# Designing a nanobody against an LptA/OstA family protein

A tyrosine, lying on a β-strand near a cluster of lysines, marks this site on an LptA/OstA family protein from Gammaproteobacteria. All structures and outcomes here are predictions, and none has been checked by experiment.

Target: VVLRQGSMQVESDEASLYQAESRAELNGDVRIRDNGALIVGDHADVQLDTGEAKVDNAEYVMHKSRIRGNALYAKRAENAIIRLKDGTYTTCEPNSNAWQLKGSNITLNPATGFGTATNV

Starting nanobody: EVQLVESGGGVVQPGGSLRLSCAASGSIFSRNIMAWYRQAPGKQRELVALIYSSGGTRSADSVKGRFTISRVNAKDTVYLQMNSLRPEDTALYYCYMLQTSFDDEAEYWGQGTLVTVSS

A model of the two together, with the target as the first chain:
Amino acid sequence: VVLRQGSMQVESDEASLYQAESRAELNGDVRIRDNGALIVGDHADVQLDTGEAKVDNAEYVMHKSRIRGNALYAKRAENAIIRLKDGTYTTCEPNSNAWQLKGSNITLNPATGFGTATNV
Amino acid sequence: EVQLVESGGGVVQPGGSLRLSCAASGSIFSRNIMAWYRQAPGKQRELVALIYSSGGTRSADSVKGRFTISRVNAKDTVYLQMNSLRPEDTALYYCYMLQTSFDDEAEYWGQGTLVTVSS
């Protein structure tokens, strides 16, 4: 199943649409692509009017800045800012852990590649 | 409101096994994360393992290969199978649930169940 909302493309094995709420639930191999960011997870909720999304069991890649990591969930705001719960941040290649940052709340800006973290 | 009740703790010799259970009751969302944390005396509480409603799991490196987390969604119950126990696994083990929506999150903790690994 493939959904598009503005510049955001979302793929999954299954989708359920809730028209009264303008919301979609996506299950199985969820992939969200938008302007230099890829977020992969098990499940997502997407607000179709705004493009806000919440992705469970998230892994992410920001290809402009070559950063990647994971999180319990990732929330994409309407302004495309990504907020990570209990997540990690690294510039290492896959399967390399030369360094990483862990934080209970990590905010990523895909346009700049910068992030901030609290409770590291 | 959610209540979490742990069981299955006890005293066991090194190399032994225990199975912890945690039953959740109350206003439970269909999508949630359940987990086990532990706290040894004088140490910070640490994540042991977690599991999503979808069945995806994560676990601490220190327990990989020895502990297995599982859940039965119809019972709102999470389990921790602990094998090859070591004295350093001695701790108070807490059940945890995280329920979230777009703007809100709620965390719930159990009272803990004690696991002692000693000869």

Numbering runs sequentially along each chain, without an antibody scheme. Edits are always to the nanobody, and each variant is compared with the parent sequence, the best design so far.

## D104->E

Q: D104 in CDR3 only grazes target K75. What does a longer acid do?

A: The edit is computed to be neutral and is not kept. E104 also just grazes the lysine.

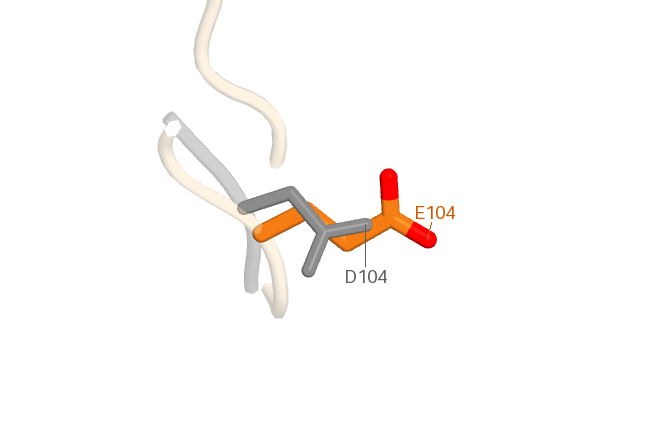
D104->E, with the old side chain gray and the new one orange; target residues, blue elsewhere, are too distant to draw. These views use one predicted model apiece and draw its polar contacts as dashes; the discussion ignores those that don't recur across predictions.

## R31->P + R58->P

Q: R31 in CDR1 hydrogen-bonds to target N27 and rests against H43. R58 in CDR2 hydrogen-bonds to target N57 and the A71 backbone. How do prolines fare?

A: They are computed to be unfavorable, and no reliable pose emerges. Proline cannot donate these bonds and constrains the backbone, but either edit could be responsible.

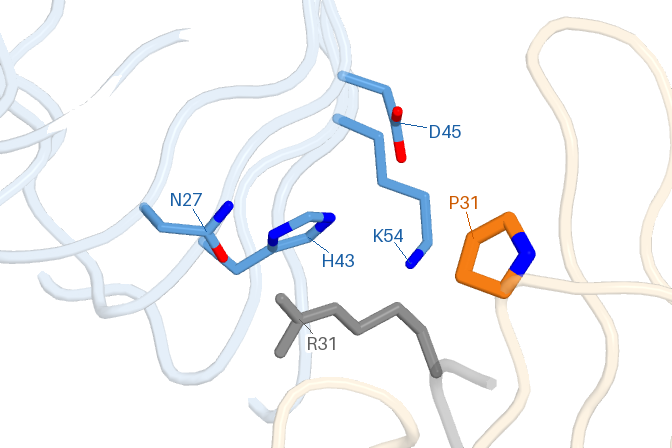
R31->P with target N27, H43, D45 and K54.

## R58->L + S101->V

Q: R58 bonds to target N57 and A71, while the backbone of S101 in CDR3 bonds to target K75. What if both become hydrophobic?

A: The pair is computed to be unfavorable, with uncertain docking. Leucine cannot replace arginine's hydrogen bonds, a plausible cause, though valine may contribute.

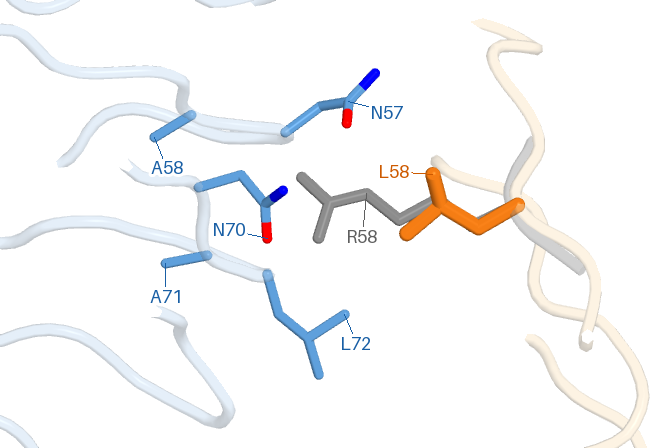
R58->L, overlaid on the parent's pose, with target N57, N70, A71 and L72.

## T100->S

Q: T100 in CDR3 hydrogen-bonds to target K54 and leans on Y73. Does its methyl group matter?

A: Removing it is computed to be favorable, and the edit is kept. S100 stays against target Y73 and hydrogen-bonds to both Y73 and K75. The smaller side chain probably positions its hydroxyl more freely.

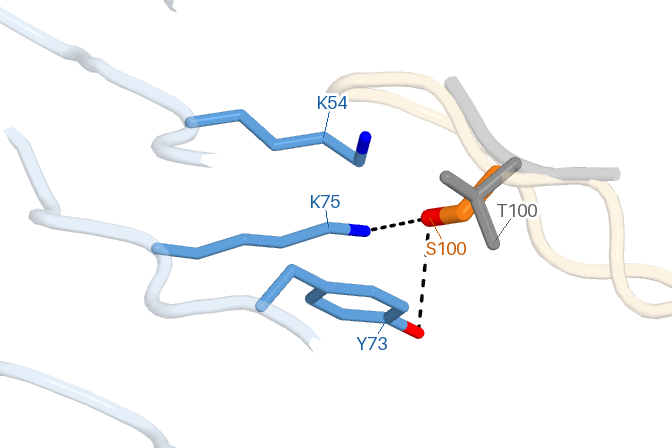
T100->S with target K54, Y73 and K75.

## L98->F

Q: L98 in CDR3 lies against target Y73 and K85. What happens with an aromatic ring here?

A: Phenylalanine is computed to be unfavorable. The model cannot place the nanobody confidently, perhaps because the ring needs too much room.

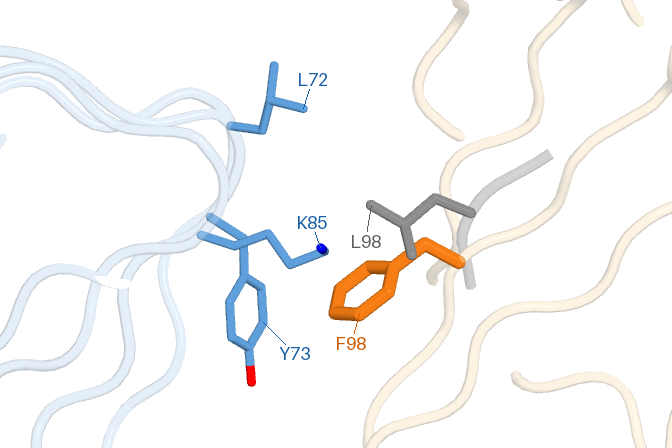
L98->F with target L72, Y73 and K85.

## Y52->S

Q: Y52 in CDR2 covers target N57 and L72, bonding to the latter's backbone. How does serine compare?

A: It is computed to be favorable and joins the parent sequence. S52 hydrogen-bonds to target D42, nanobody I33 meets target D56, and framework Y37 bonds to target D86. Losing the ring may let the nanobody settle differently.

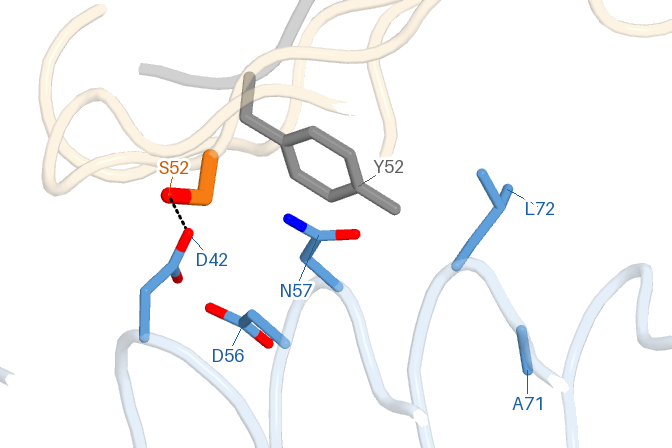
Y52->S with target D42, D56, N57 and L72.

## Y96->I + E105->W

Q: In CDR3, Y96 contacts target L72, while E105 hydrogen-bonds to target Y73 and forms a salt bridge with K85. What follows from replacing both?

A: The result is computed to be strongly unfavorable, without a dependable pose. Losing an acid beside the target's lysines may hurt, as may losing the tyrosine ring.

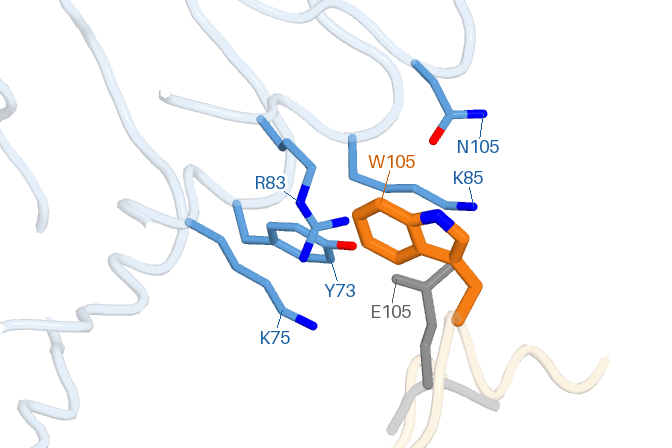
E105->W, overlaid on the parent's pose, with target Y73, K75, R83 and K85.

## S52->Y + F102->G

Q: S52 bonds to target D42, and F102 in CDR3 spreads across target D45, V46, Q47, E52 and A53. What does this pair of edits do?

A: It is computed to be strongly unfavorable. The pose shifts, Y52 returns to target D56, N57 and L72, and nanobody Y37 leaves target D86. G102 makes only a backbone bond to target K75. Both edits plausibly contribute.

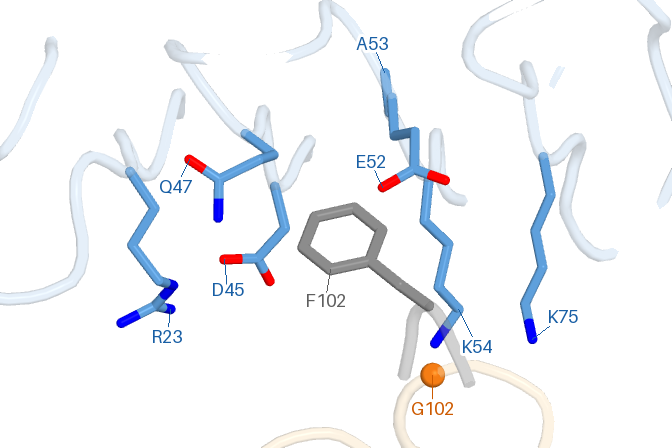
F102->G with target D45, Q47, E52, A53 and K75.

## I33->N

Q: I33 in CDR1 rests against target D56. How does an amide fare beside this acid?

A: Asparagine is computed to be unfavorable. N33 gains a hydrogen bond to target D56, but CDR3 contacts rearrange, and nanobody S101 loses its bond to target K75. The contacts offer no clear explanation.

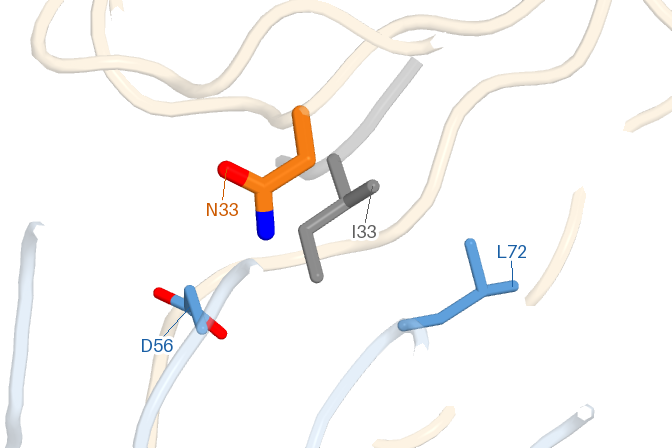
I33->N with target D56 and L72.

## I33->T + S54->Y

Q: I33 contacts target D56, while S54 in CDR2 skims target N27, D42 and H43. What if one shrinks and the other grows?

A: Together they are computed to be favorable, and both carry forward. T33 hardly reaches target D56, while Y54 lies across target N27, G28 and D42. That added surface may explain the gain, though neither edit is tested alone.

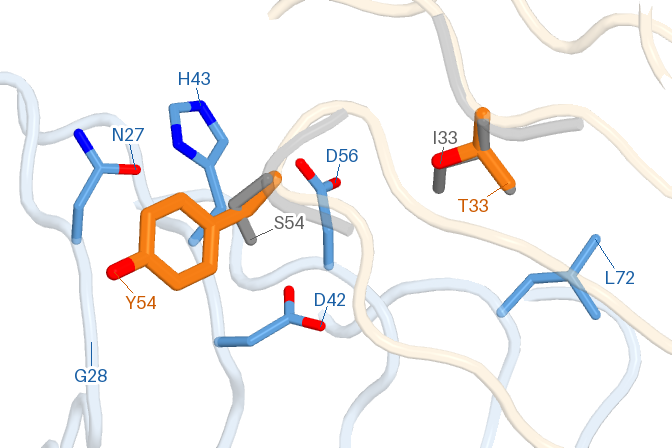
I33->T + S54->Y with target N27, G28, D42 and D56.

## S53->P + S100->N

Q: S53 in CDR2 brushes target H43 and D56. S100 touches target K54 and bonds to K75. How do proline and asparagine compare?

A: This variant is computed to be strongly unfavorable. P53 presses against target H43 and D56, and N100 bonds to target D45 and K54 instead of K75. Nanobody R31 also nears target R23, so charge repulsion may outweigh the new contacts.

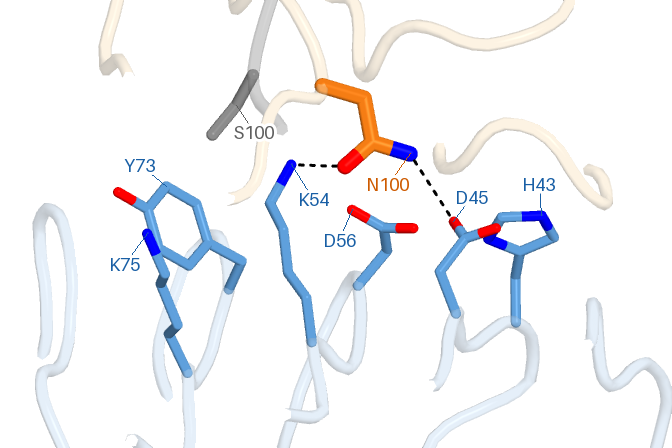
S100->N with target D45, K54 and K75.

## F102->G

Q: F102 covers target D45, V46, Q47, E52 and A53. What does glycine do by itself?

A: On its own it is computed to be strongly unfavorable. G102 holds no stable contact, and nanobody S100 and S101 lose their bonds to target K75. The ring appears to anchor the loop.

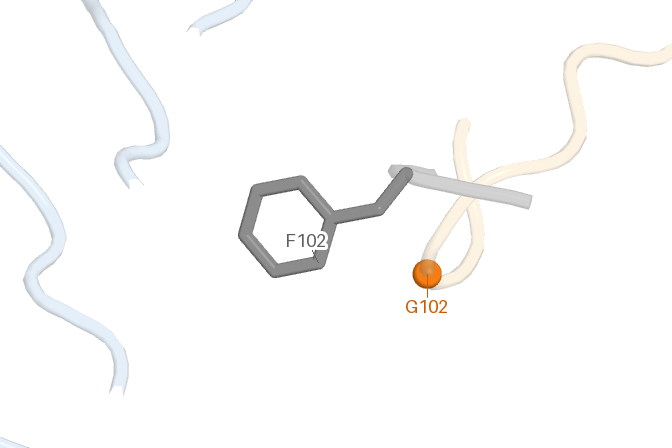
F102->G, with the old binder overlaid on the new pose and no target residue near enough to draw.

## S52->I + R58->K

Q: S52 bonds to target D42, and R58 to target N57, N70 and the A71 backbone. What do isoleucine and lysine bring?

A: The combination is computed to be strongly unfavorable, leaving the pose unresolved. Isoleucine lacks a hydroxyl, and lysine keeps the charge without arginine's broad hydrogen-bonding group. Either loss could matter.

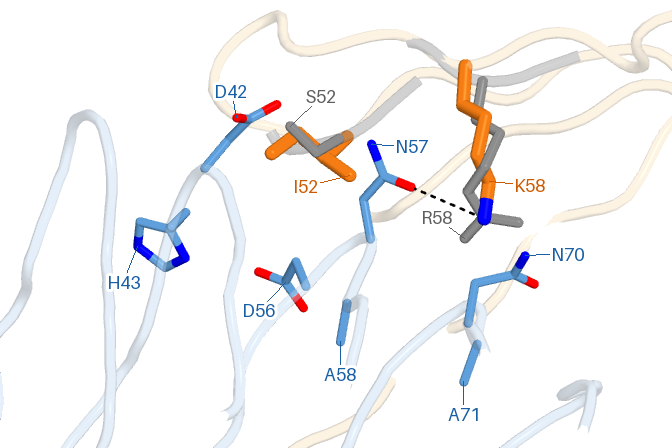
S52->I + R58->K with target D42, N57, N70 and A71.

## S53->E

Q: S53 lies at the fringe of target H43 and D56. What does an acid do here?

A: Glutamate is computed to be unfavorable. E53 finds no lasting partner, and nanobody Y54 slides from target G28 and D42 toward H43. Repulsion from the target's aspartates is a possible cause.

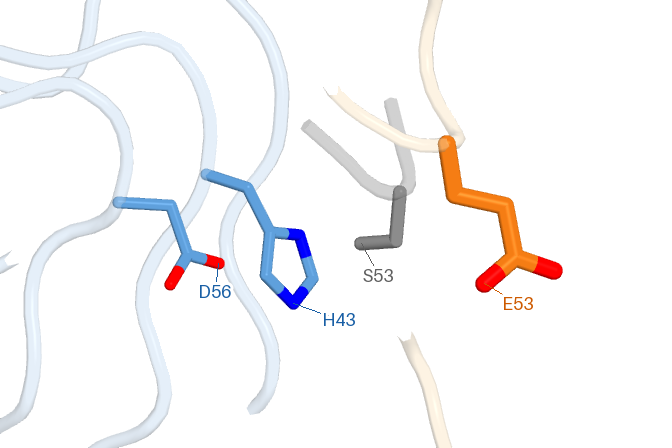
S53->E with target H43 and D56.

## L98->V + E105->D

Q: L98 contacts target L72 and Y73, while E105 bonds to target Y73 and pairs with K85. What if both are shortened?

A: The shorter pair is computed to be favorable and is kept. V98 stays on target Y73, and D105 forms salt bridges with target K54 and K75. The backbones of nanobody Q99 and S101 bond to target K54, and S100 switches to target D56. CDR3 seems to fit the lysines better, though the credit cannot be divided.

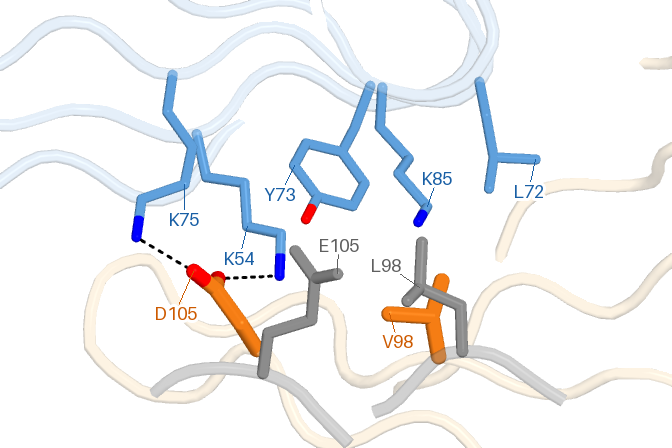
L98->V + E105->D with target K54, Y73, K75 and K85.

## S101->W + D105->Y

Q: The S101 backbone bonds to target K54, and D105 bridges target K54 and K75. How do aromatics fare?

A: They are computed to be unfavorable. W101 meets target D45, and Y105 hydrogen-bonds to target R23 and D45 while touching the lysines. These contacts probably fail to repay the lost salt bridges and backbone bonds.

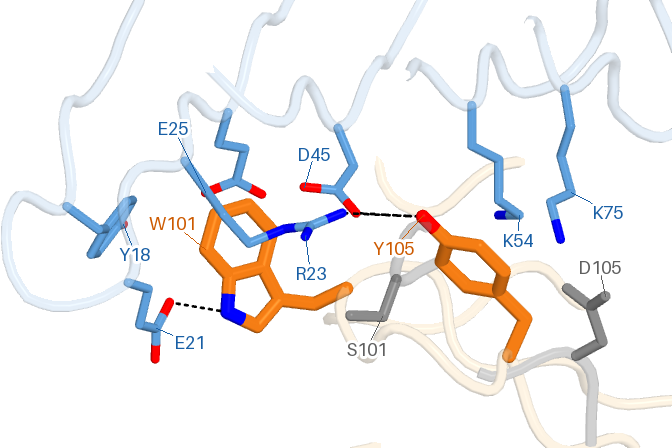
S101->W + D105->Y with target R23, D45, K54 and K75.

## The resulting design

The best design carries I33->T + Y52->S + S54->Y + L98->V + T100->S + E105->D. It is computed to be far more favorable than the start, with a moderately confident predicted interface.

Final nanobody: EVQLVESGGGVVQPGGSLRLSCAASGSIFSRNTMAWYRQAPGKQRELVALISSYGGTRSADSVKGRFTISRVNAKDTVYLQMNSLRPEDTALYYCYMVQSSFDDDAEYWGQGTLVTVSS

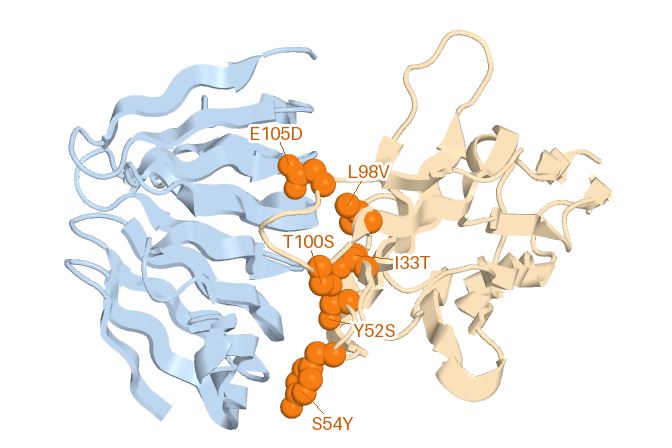
The final complex, with the target pale blue, the nanobody pale orange and changed side chains as orange spheres.

## What this target wants

The predictions favor a CDR3 anchored by aromatic F102 on the target patch around D45, Q47 and A53. They also favor a modest aliphatic residue at nanobody position 98 against target Y73, serine at 100, and an acid at 105 facing target K54 and K75.

In CDR2, they favor serine at 52 for target D42, tyrosine at 54 over target N27 and G28, and arginine at 58 for target N57, N70 and A71. The evidence for 54, 58 and 105 comes only from paired edits.

The predictions argue against glycine at nanobody position 102, phenylalanine at 98, glutamate at 53 and asparagine at 33. Variants introducing prolines, or aromatics at 105, also fare worse, even when they make new contacts.